# Shaping an antibody Fv against a ribonuclease P protein

The binder covers a patch of beta strands, a neighbouring helix and adjoining loops on the ribonuclease P protein component from Chloroflexota.

Target sequence: MRGEQYLTKNKQYEAVYHNGNYQAGKELVFRILPNGLDFSRCGIVVSRNVGKAVVRNKVKRRVREILGKITLHPGFDIVVIARASAAEAKYSEIKKTAEDILLRAGLLAGEYEGSSSKTD

Starting antibody Fv: VH: QVQLVQSGAEVKKPGASVKLSCKASGYTSTRYAIHWVRQAPGQSLEWLGWIIPKTGSTQYSQKFQDRVTITRDTSARTSYMELSSLRSGDTAVYFCAREDYGIPLGTPAYWGKGTLVTVSS VL: DIQMTQSPDSLAVSLGERATINCKSSQSEVDGIPVNIAPAWYQQKPGQPPKVLIYWTSSRYSGVPDRFSASGSGTDFTLTISSLQAADVAVYYCHQNFNGRETFGQGTKVEIK

Co-folded model of the target and the binder:
């Protein structure tokens, strides 16, 4: 994720919760809302039912690390919500869930290879 | 240009299975989901499922999940859809389709010509 | 799965007149949380595969003429053709993706009156 572009205000989160599309996997829920900007913003939420503060902080760090390696298409506010199963999951399982959601939602950039896609 | 080339028409008896293919050309990425959608004569579109070739991950329609299997061969750039336990109601044109770059929510934009499957005794 | 119900089933409109197609989803929330279905709209002519017109509720796909517009929120969505042309005779489908499972409406046939 491009780390300097985060959701920072409660009203931004509220807009995504009320108006955003819903995409879920085993460990993660993504709420997705067009924002009209030329960049995307991301917020990570770990619900209390994931565990105690130490567990929740570990899950949040892992989700942040996964998202930090991903380039998103511009123009979206995204809230990523870690579900209880994220506490028990392997890093690779959470990563696959995030990638699958972003691919099927059309939000994953970075593998569009302009030069290679121009080859016959 | 993105093209999806589908296999030829099939005639099957009730109870048989059919496996259709969809070969992609004009791009190299394995990250675009391939959707399968069918349309019985004079009827609406029915979504069957998708596969993400890179990960092999699939999602199926609840109506068809017990009879449909979608697979891929990444090296052949081909997706397959197999429908088992065929019945006359499965007579339809079966389309494969790919999403466009930057279009959100899994919205198929590039469509194959479709494959007619006829199920008759 | 979320069901998408279109109305009317068929519509006859004079050339140059406005055509309006409605689509209603079966739900707008999950676990008590409102969600945006953000539908797409497709046009299909006989013997052809569908073509996408609109994605994410109201965004026109590349190359789609300005006379096509769409709007909606909650469970109620609308496709409008502001000035019907002969080339617009087709069946129109709304489409949604909720949690990776997709559905189409039953279709609306648009004809010249």
């Amino acid at each position: 994720m491009r780390g300097e572009q985060y959701l920072t205000k409660n009203k931004q989160y509220e807009a995504v919760y009320h108006n955003g599309n819903y995409q879920a996997g085993k460990e993660l829920v993504f709420r997705i809302l067009p924002n009209g900007l030329d960049f995307s913003r991301c917020g990570i939420v770990v619900s209390r039912n994931v565990g105690k503060a130490v567990v929740r902080n570990k899950v949040k760090r892992r989700v942040r690390e996964i998202l930090g390696k991903i380039t998103l298409h511009p123009g979206f506010d995204i809230v990523v919500i870690a579900r209880a199963s994220a506490a028990e999951a392997k890093y690779s399982e959470i990563k696959k869930t995030a990638e699958d959601i972003l691919l099927r939602a059309g939000l994953l950039a970075g593998e569009y290879e302009g030069s290679s896609s121009k080859t016959d | 240009q993105v093209q999806l080339v589908q296999s030829g028409a099939e005639v099957k008896k009730p109870g048989a299975s059919v496996k259709l293919s969809c070969k992609a050309s004009g791009y190299t990425s394995t990250r675009y989901a391939i959707h399968w959608v069918r349309q019985a004569p004079g009827q609406s579109l029915e979504w069957l499922g998708w596969i993400i070739p890179k990960t092999g991950s699939t999602q199926y329609s609840q109506k068809f999940q017990d009879r449909v299997t979608i697979t891929r061969d990444t090296s052949a750039r081909t997706s397959y859809m197999e429908l088992s336990s065929l019945r006359s109601g499965d007579t339809a044109v079966y389309f494969c389709a790919r999403e466009d770059y930057g279009i959100p929510l899994g919205t198929p934009a590039y469509w194959g010509k479709g494959t007619l499957v006829t199920v008759s005794s | 799965d979320i069901q998408m119900t279109q109305s009317p089933d068929s519509l006859a409109v004079s050339l140059g007149e406005r055509a309006t197609i409605n689509c209603k989803s079966s739900q707008s929330e999950v676990d008590g949380i409102p969600v945006n279905i953000a539908p797409a709209w497709y046009q299909q002519k006989p013997g052809q595969p569908p073509k996408v017109l609109i994605y994410w509720t109201s965004s026109r796909y590349s190359g789609v003429p300005d006379r096509f517009s769409a709007s909606g929120s909650g469970t109620d969505f609308t496709l409008t053709i502001s000035s019907l042309q002969a080339a617009d005779v087709a069946v129109y489908y709304c489409h949604q993706n909720f949690n990776g499972r997709e559905t189409f409406g039953q279709g609306t046939k648009v004809e010249i009156k």

All structures here, and all verdicts on whether binding rises, falls or holds, come from computation rather than measurement.

Binder residues carry HC (heavy chain) or LC (light chain) and are numbered sequentially along each chain. Residues without a prefix are the target's. Each step modifies the incumbent, the best design so far, and is compared with it.

## Around LC CDR1 and HC CDR3

Could you say whether the binder attaches better after HC E99D + HC I103Y + LC N36M? No, it is predicted to attach about as before, so the incumbent stays. LC N36, in CDR1, hydrogen-bonds to N19, G20 and N21. Methionine keeps only the backbone bond to N21 but adds packing on P34, which may compensate. The two HC CDR3 positions have little contact either way.

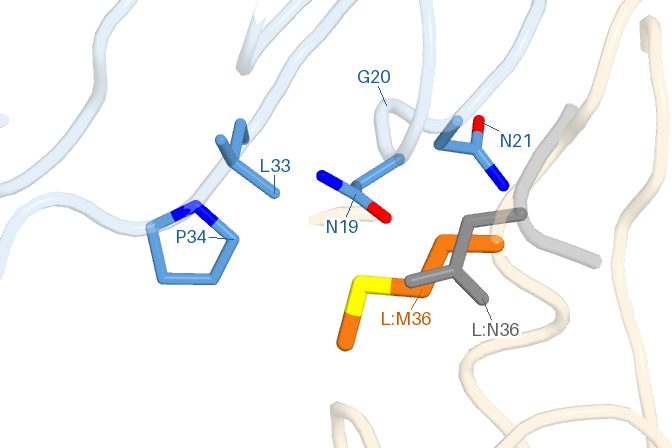
LC N36M near N19, G20, N21 and P34, with the old side chain gray, the new one orange and target residues blue. Throughout, dashed lines are the polar contacts of just the one model drawn; only those that persist from model to model count as bonds in the text.

Can LC I33G be regarded as beneficial for engaging the target? Yes, it is predicted to be beneficial, and it becomes the incumbent. Both residues only graze Y17 and R31, so the effect looks indirect. Glycine's flexibility may let CDR1 resettle, since LC D31 now hydrogen-bonds to Y22 and packs against it. HC Y101 also gains packing on E113, although HC CDR2 loses polar links to E99 and D100.

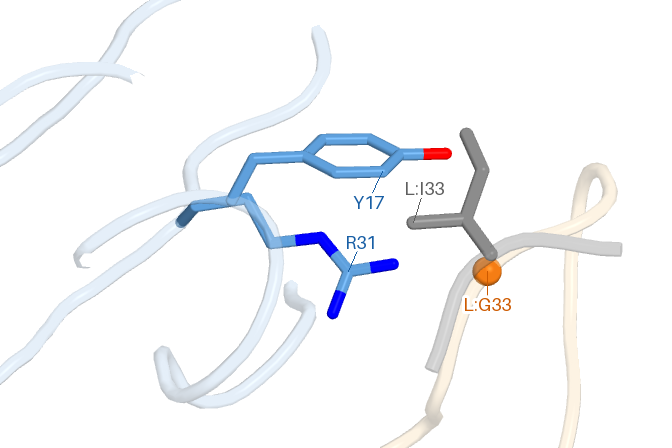
LC I33G beside Y17 and R31.

Should I worry that HC Y32R + HC Y101R + LC G32E might wreck binding? No, modelled binding improves, and all three are carried forward. LC G32 hardly meets the target, whereas glutamate forms a salt bridge with R83, packs on Y22 and V29, and hydrogen-bonds to Y17, Y22 and R31. In HC CDR1, position 32 trades a bond to E113 for one to the G106 backbone, while HC 101 gives up its packing on E113. Pairing an acid with R83 is a plausible source of the gain, but no change is tested alone.

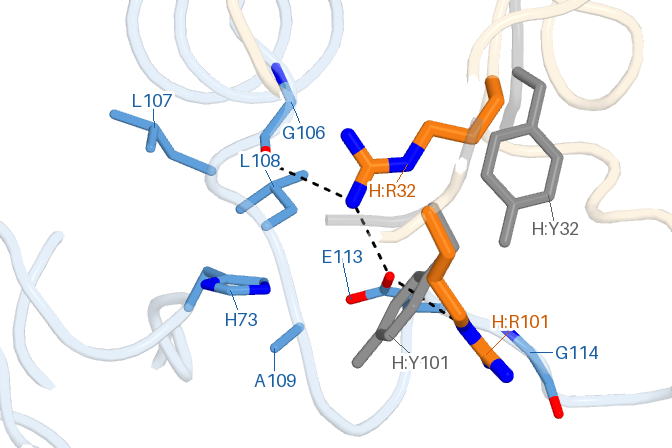
HC Y101R and HC Y32R near H73, G106 and E113.

What happens to binding when the binder carries HC R101P + HC L105G + LC G33E? It is predicted to deteriorate sharply, so the incumbent stands. HC P101 gains packing on Y112, and LC E33 a salt bridge with R31. However, HC G105 keeps only the backbone bond to A105, losing leucine's packing on N21, and LC E32 loses bonds to Y17 and Y22. The new contacts may come at the cost of both loops' shapes.

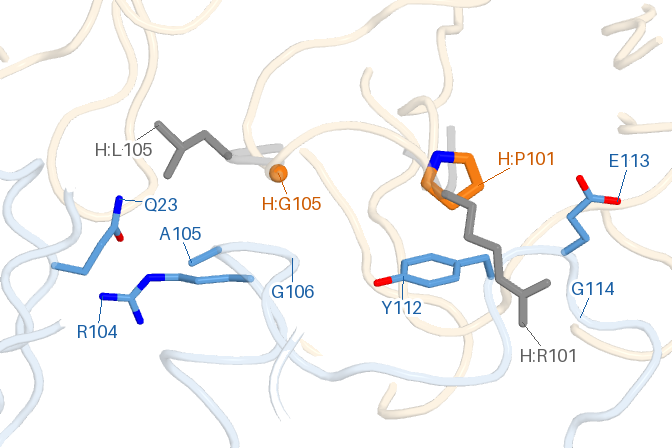
HC R101P and HC L105G near A105, G106 and Y112.

## HC CDR1 and neighbouring loops

May I ask whether HC Y27R + HC T55S + LC V35I is bad news for binding? No, the prediction is good news, and this becomes the incumbent. HC Y27 only brushes G114, but arginine packs on Y112 and bonds backbone to backbone with S115. HC T28 and HC T30 add backbone bonds to E113 and E111, and HC S29 packs on Y112. HC 55 stays marginal, and LC 35 keeps its backbone bond to Y22. A positive charge may suit the target's acidic C-terminal tail, though the three changes share the credit.

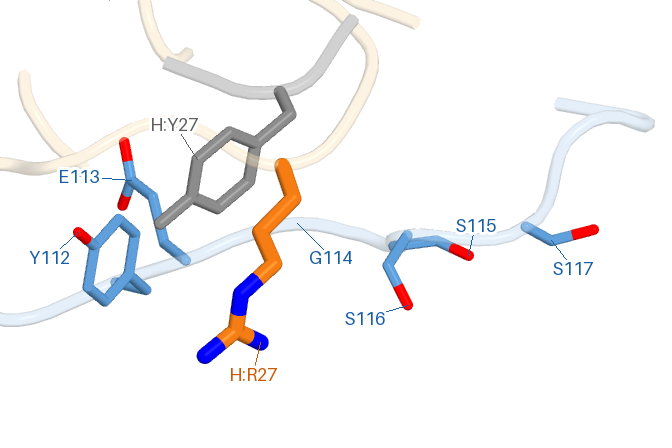
HC Y27R along the target segment from Y112 to S117.

Is HC T30N a good idea or a bad one for binding? Neither, really: computed binding holds steady, and the incumbent remains. Asparagine loses threonine's extra hydrogen bond to the E111 backbone but retains the main-chain pairing with E111 and the packing on E113. That extra bond seems dispensable.

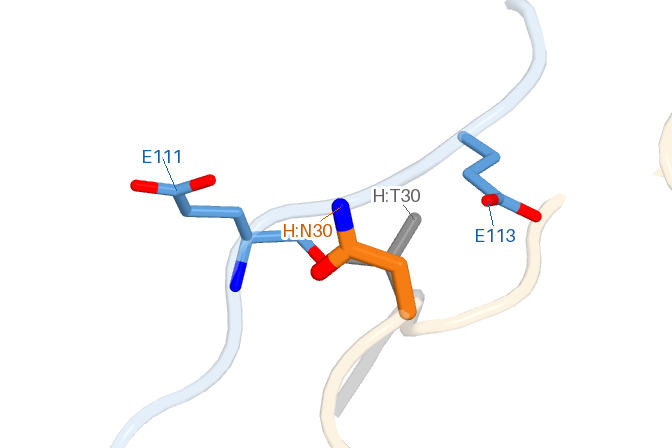
HC T30N beside E111 and E113.

Would you say the binder attaches better after HC R27Y + LC N99D + LC R101I? No, it is expected to attach less well, and the changes are dropped. Tyrosine at HC 27 loses the contacts with Y112 and S115, and framework residue HC R77 loses its salt bridge with E113. In LC CDR3, D99 turns a hydrogen bond with R104 into a salt bridge, while position 101 has no steady contact either way. A looser hold on the tail may outweigh the new charge pair.

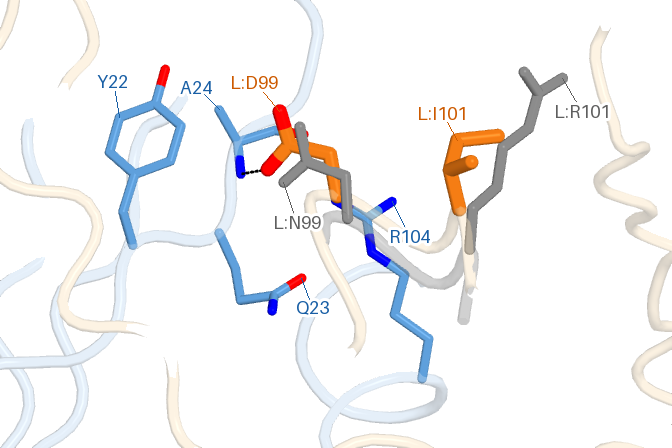
LC N99D and LC R101I with Y22, Q23, A24 and R104.

Does HC T28L + HC P104F + LC F98Y benefit engagement of the target? No, it is computed to be inconsequential, leaving the incumbent in place. HC 28 keeps its backbone bond to E113, and LC 98 still lays an aromatic ring on Y22. HC F104 extends proline's packing on F76 to H73, G106 and L107. Losses elsewhere, including HC R77's salt bridge and LC W56's packing on N21, may cancel that gain.

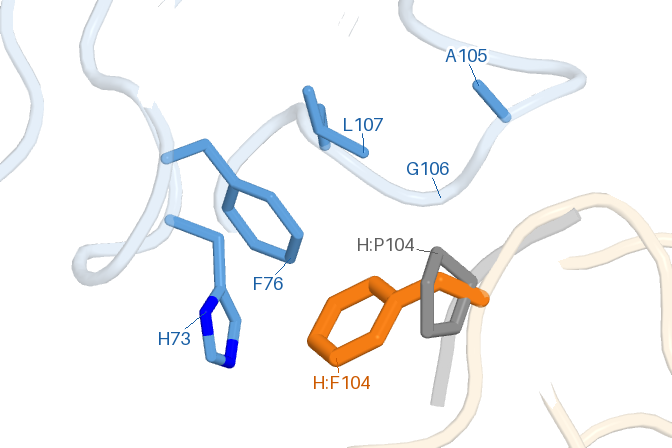
HC P104F among H73, F76, G106 and L107.

I'm worried about HC R27Y + HC A109D + LC V30L; should I be? Yes, binding is predicted to worsen greatly, so the incumbent is kept. HC Y27 only skims Y112, and the backbone bonds to E111, E113 and S115 disappear. LC L30 packs on Y22 as valine does, and HC 109 has no steady contact as either residue. Both steps that restore tyrosine fare worse, which suggests that HC R27 matters, although neither isolates it.

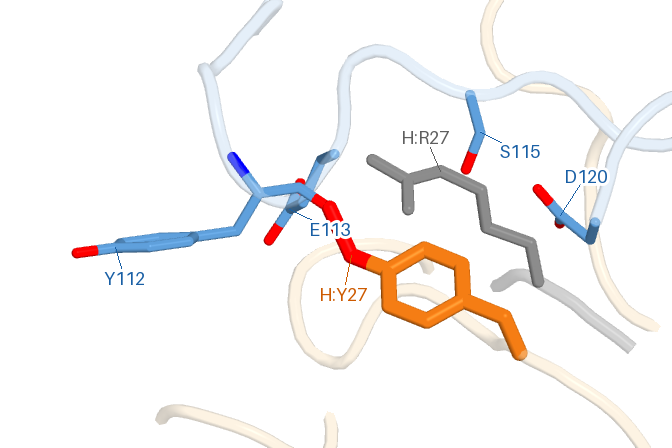
HC R27Y near Y112, E113 and S115, with the old binder laid onto the new pose.

## The light chain along the target's strand

What becomes of binding with HC S29I + LC P34A + LC N36I? It is predicted to fall steeply, and the incumbent stays. Beforehand, HC S29 packs on Y112, the LC P34 backbone bonds to R31, and LC N36 bonds to H18, G20 and N21. Afterwards the binder cannot be placed reliably, so contacts cannot show which change is responsible.

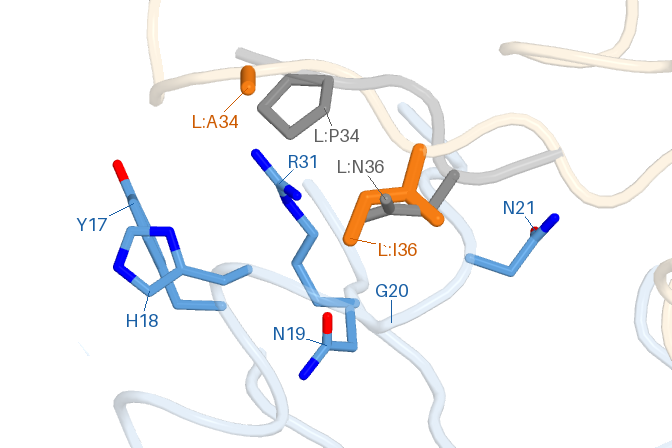
LC N36I and LC P34A with H18, G20, N21 and R31.

If you don't mind my asking, is LC E32D bad news for binding? It is predicted to be neither good nor bad, so glutamate stays. Aspartate preserves the R83 salt bridge, the backbone bond to R31, and both the hydrogen bond and the packing with Y22. Either length of acid appears to fit.

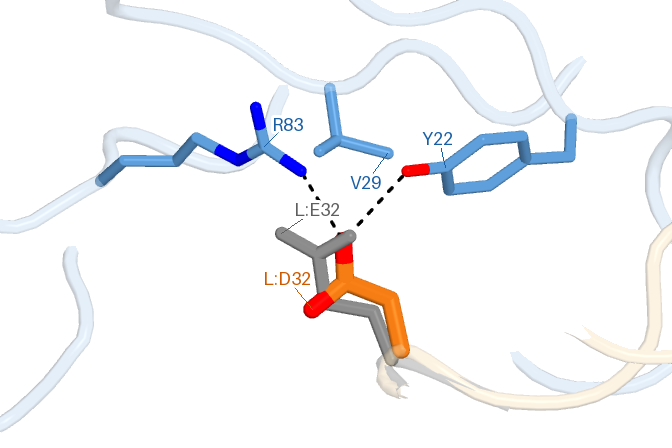
LC E32D with Y22, V29 and R83.

How about LC N36P: good idea or bad? Bad idea; predicted affinity drops a long way, and the incumbent holds. Proline loses the bonds to H18, G20 and N21, and neighbouring LC I35 loses its pairing with Y22. The earlier methionine variant keeps the N21 backbone bond and holds level. The likely trouble is therefore proline's rigid backbone and missing amide hydrogen, more than the loss of asparagine.

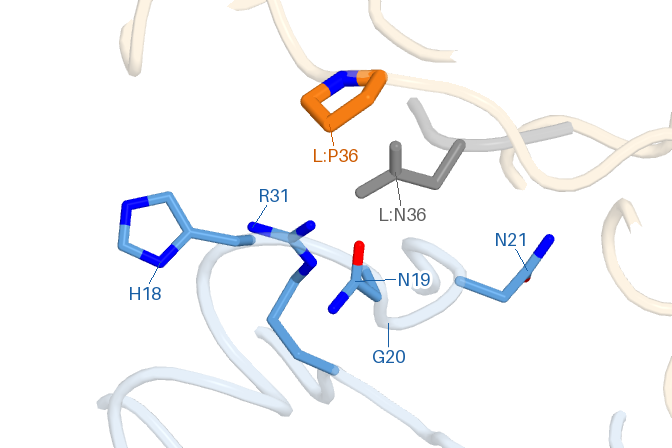
LC N36P near H18, G20, N21 and R31.

Could you tell me whether the binder attaches better after LC G100T? No, it attaches far less well in the model, so glycine stays. Glycine lies lightly against Q23 and R104. Threonine packs on R104, but LC N99 loses its hydrogen bond to that arginine, and HC R31 its salt bridge with E111. A side chain here may crowd R104 or distort the CDR3 turn.

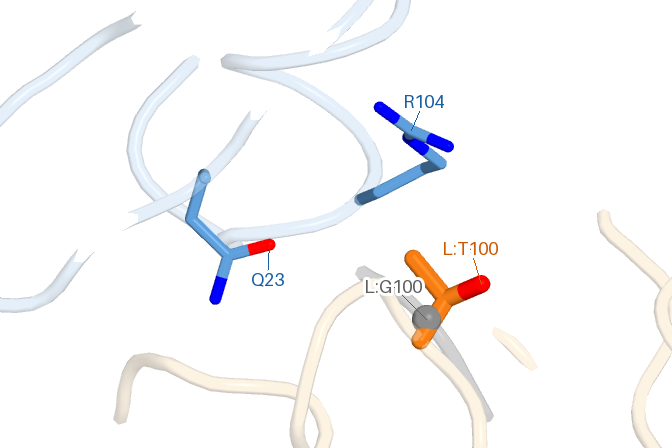
LC G100T beside Q23 and R104.

Can LC I35Q be counted as beneficial for engagement? No, it is predicted to be highly detrimental and is not kept. Glutamine loses the backbone pairing with Y22 and only grazes R31, while LC E32 stops packing on Y22. Valine and isoleucine both support the pairing, perhaps because beta-branched side chains favor an extended backbone.

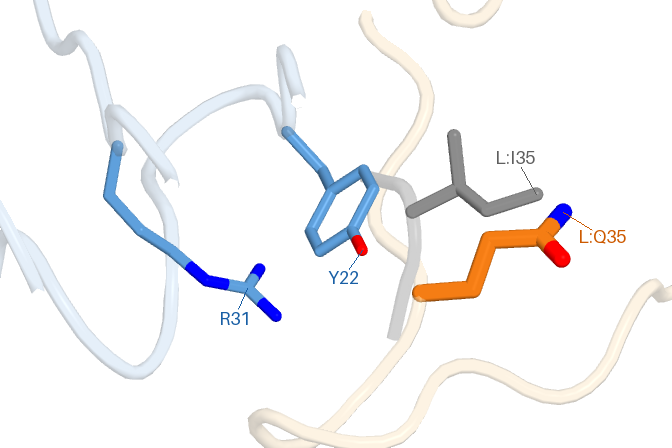
LC I35Q near Y22 and R31.

Should LC N99S worry me? Yes, binding is expected to worsen, and the incumbent is unchanged. Serine keeps asparagine's hydrogen bond to the A24 backbone but loses the one to R104. It is probably too short to bridge the two.

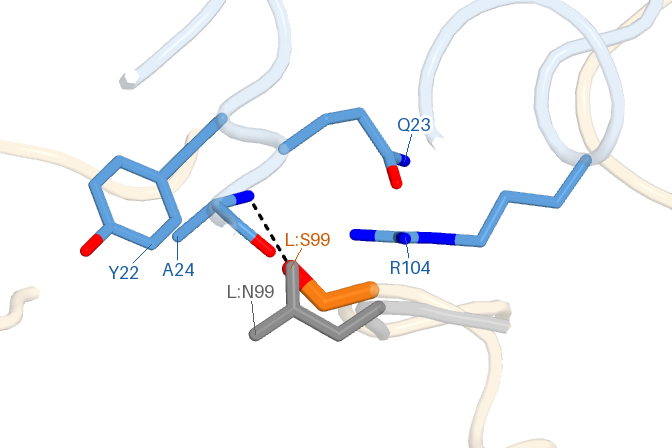
LC N99S with Y22, Q23, A24 and R104.

## The whole interface

The best design carries HC Y27R + HC Y32R + HC T55S + HC Y101R + LC G32E + LC I33G + LC V35I. It is predicted to bind far better than the start, with a confidently modelled interface.

Final sequence: VH: QVQLVQSGAEVKKPGASVKLSCKASGRTSTRRAIHWVRQAPGQSLEWLGWIIPKSGSTQYSQKFQDRVTITRDTSARTSYMELSSLRSGDTAVYFCAREDRGIPLGTPAYWGKGTLVTVSS VL: DIQMTQSPDSLAVSLGERATINCKSSQSEVDEGPINIAPAWYQQKPGQPPKVLIYWTSSRYSGVPDRFSASGSGTDFTLTISSLQAADVAVYYCHQNFNGRETFGQGTKVEIK

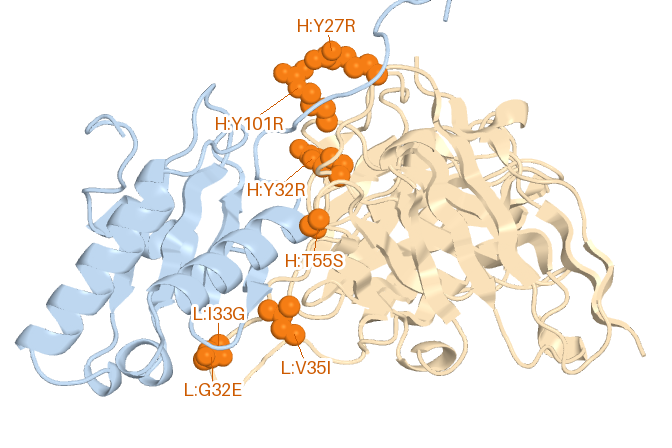
The final complex, with the target pale blue, the binder pale orange and side chains that differ from the start as orange spheres.

Along the target's strand around N21 and Y22, the predictions favor backbone pairing, supported by a beta-branched hydrophobic residue at LC 35 and a backbone at LC 36 that can hydrogen-bond. They favor glycine at LC 33, either acid at LC 32 facing R83, and an aromatic ring at LC 98 against Y22.

Near the helix, they favor asparagine at LC 99 linking A24 and R104, with glycine at LC 100. The best design also packs HC W50 on R104 and HC L105 on N21.

At the acidic tail, they favor a basic heavy chain. HC R27 and HC R101 lie against Y112, HC R31 and HC K54 pair with E111, and HC R77 pairs with E113, while HC 28 and HC 30 supply backbone bonds. The evidence for these basic residues comes from contacts and combined changes.

The predictions argue against proline at LC 36, glutamine at LC 35, serine at LC 99, threonine at LC 100 and, less certainly, tyrosine at HC 27. A new salt bridge or extra packing does not seem to pay when it disturbs the existing hydrogen bonds.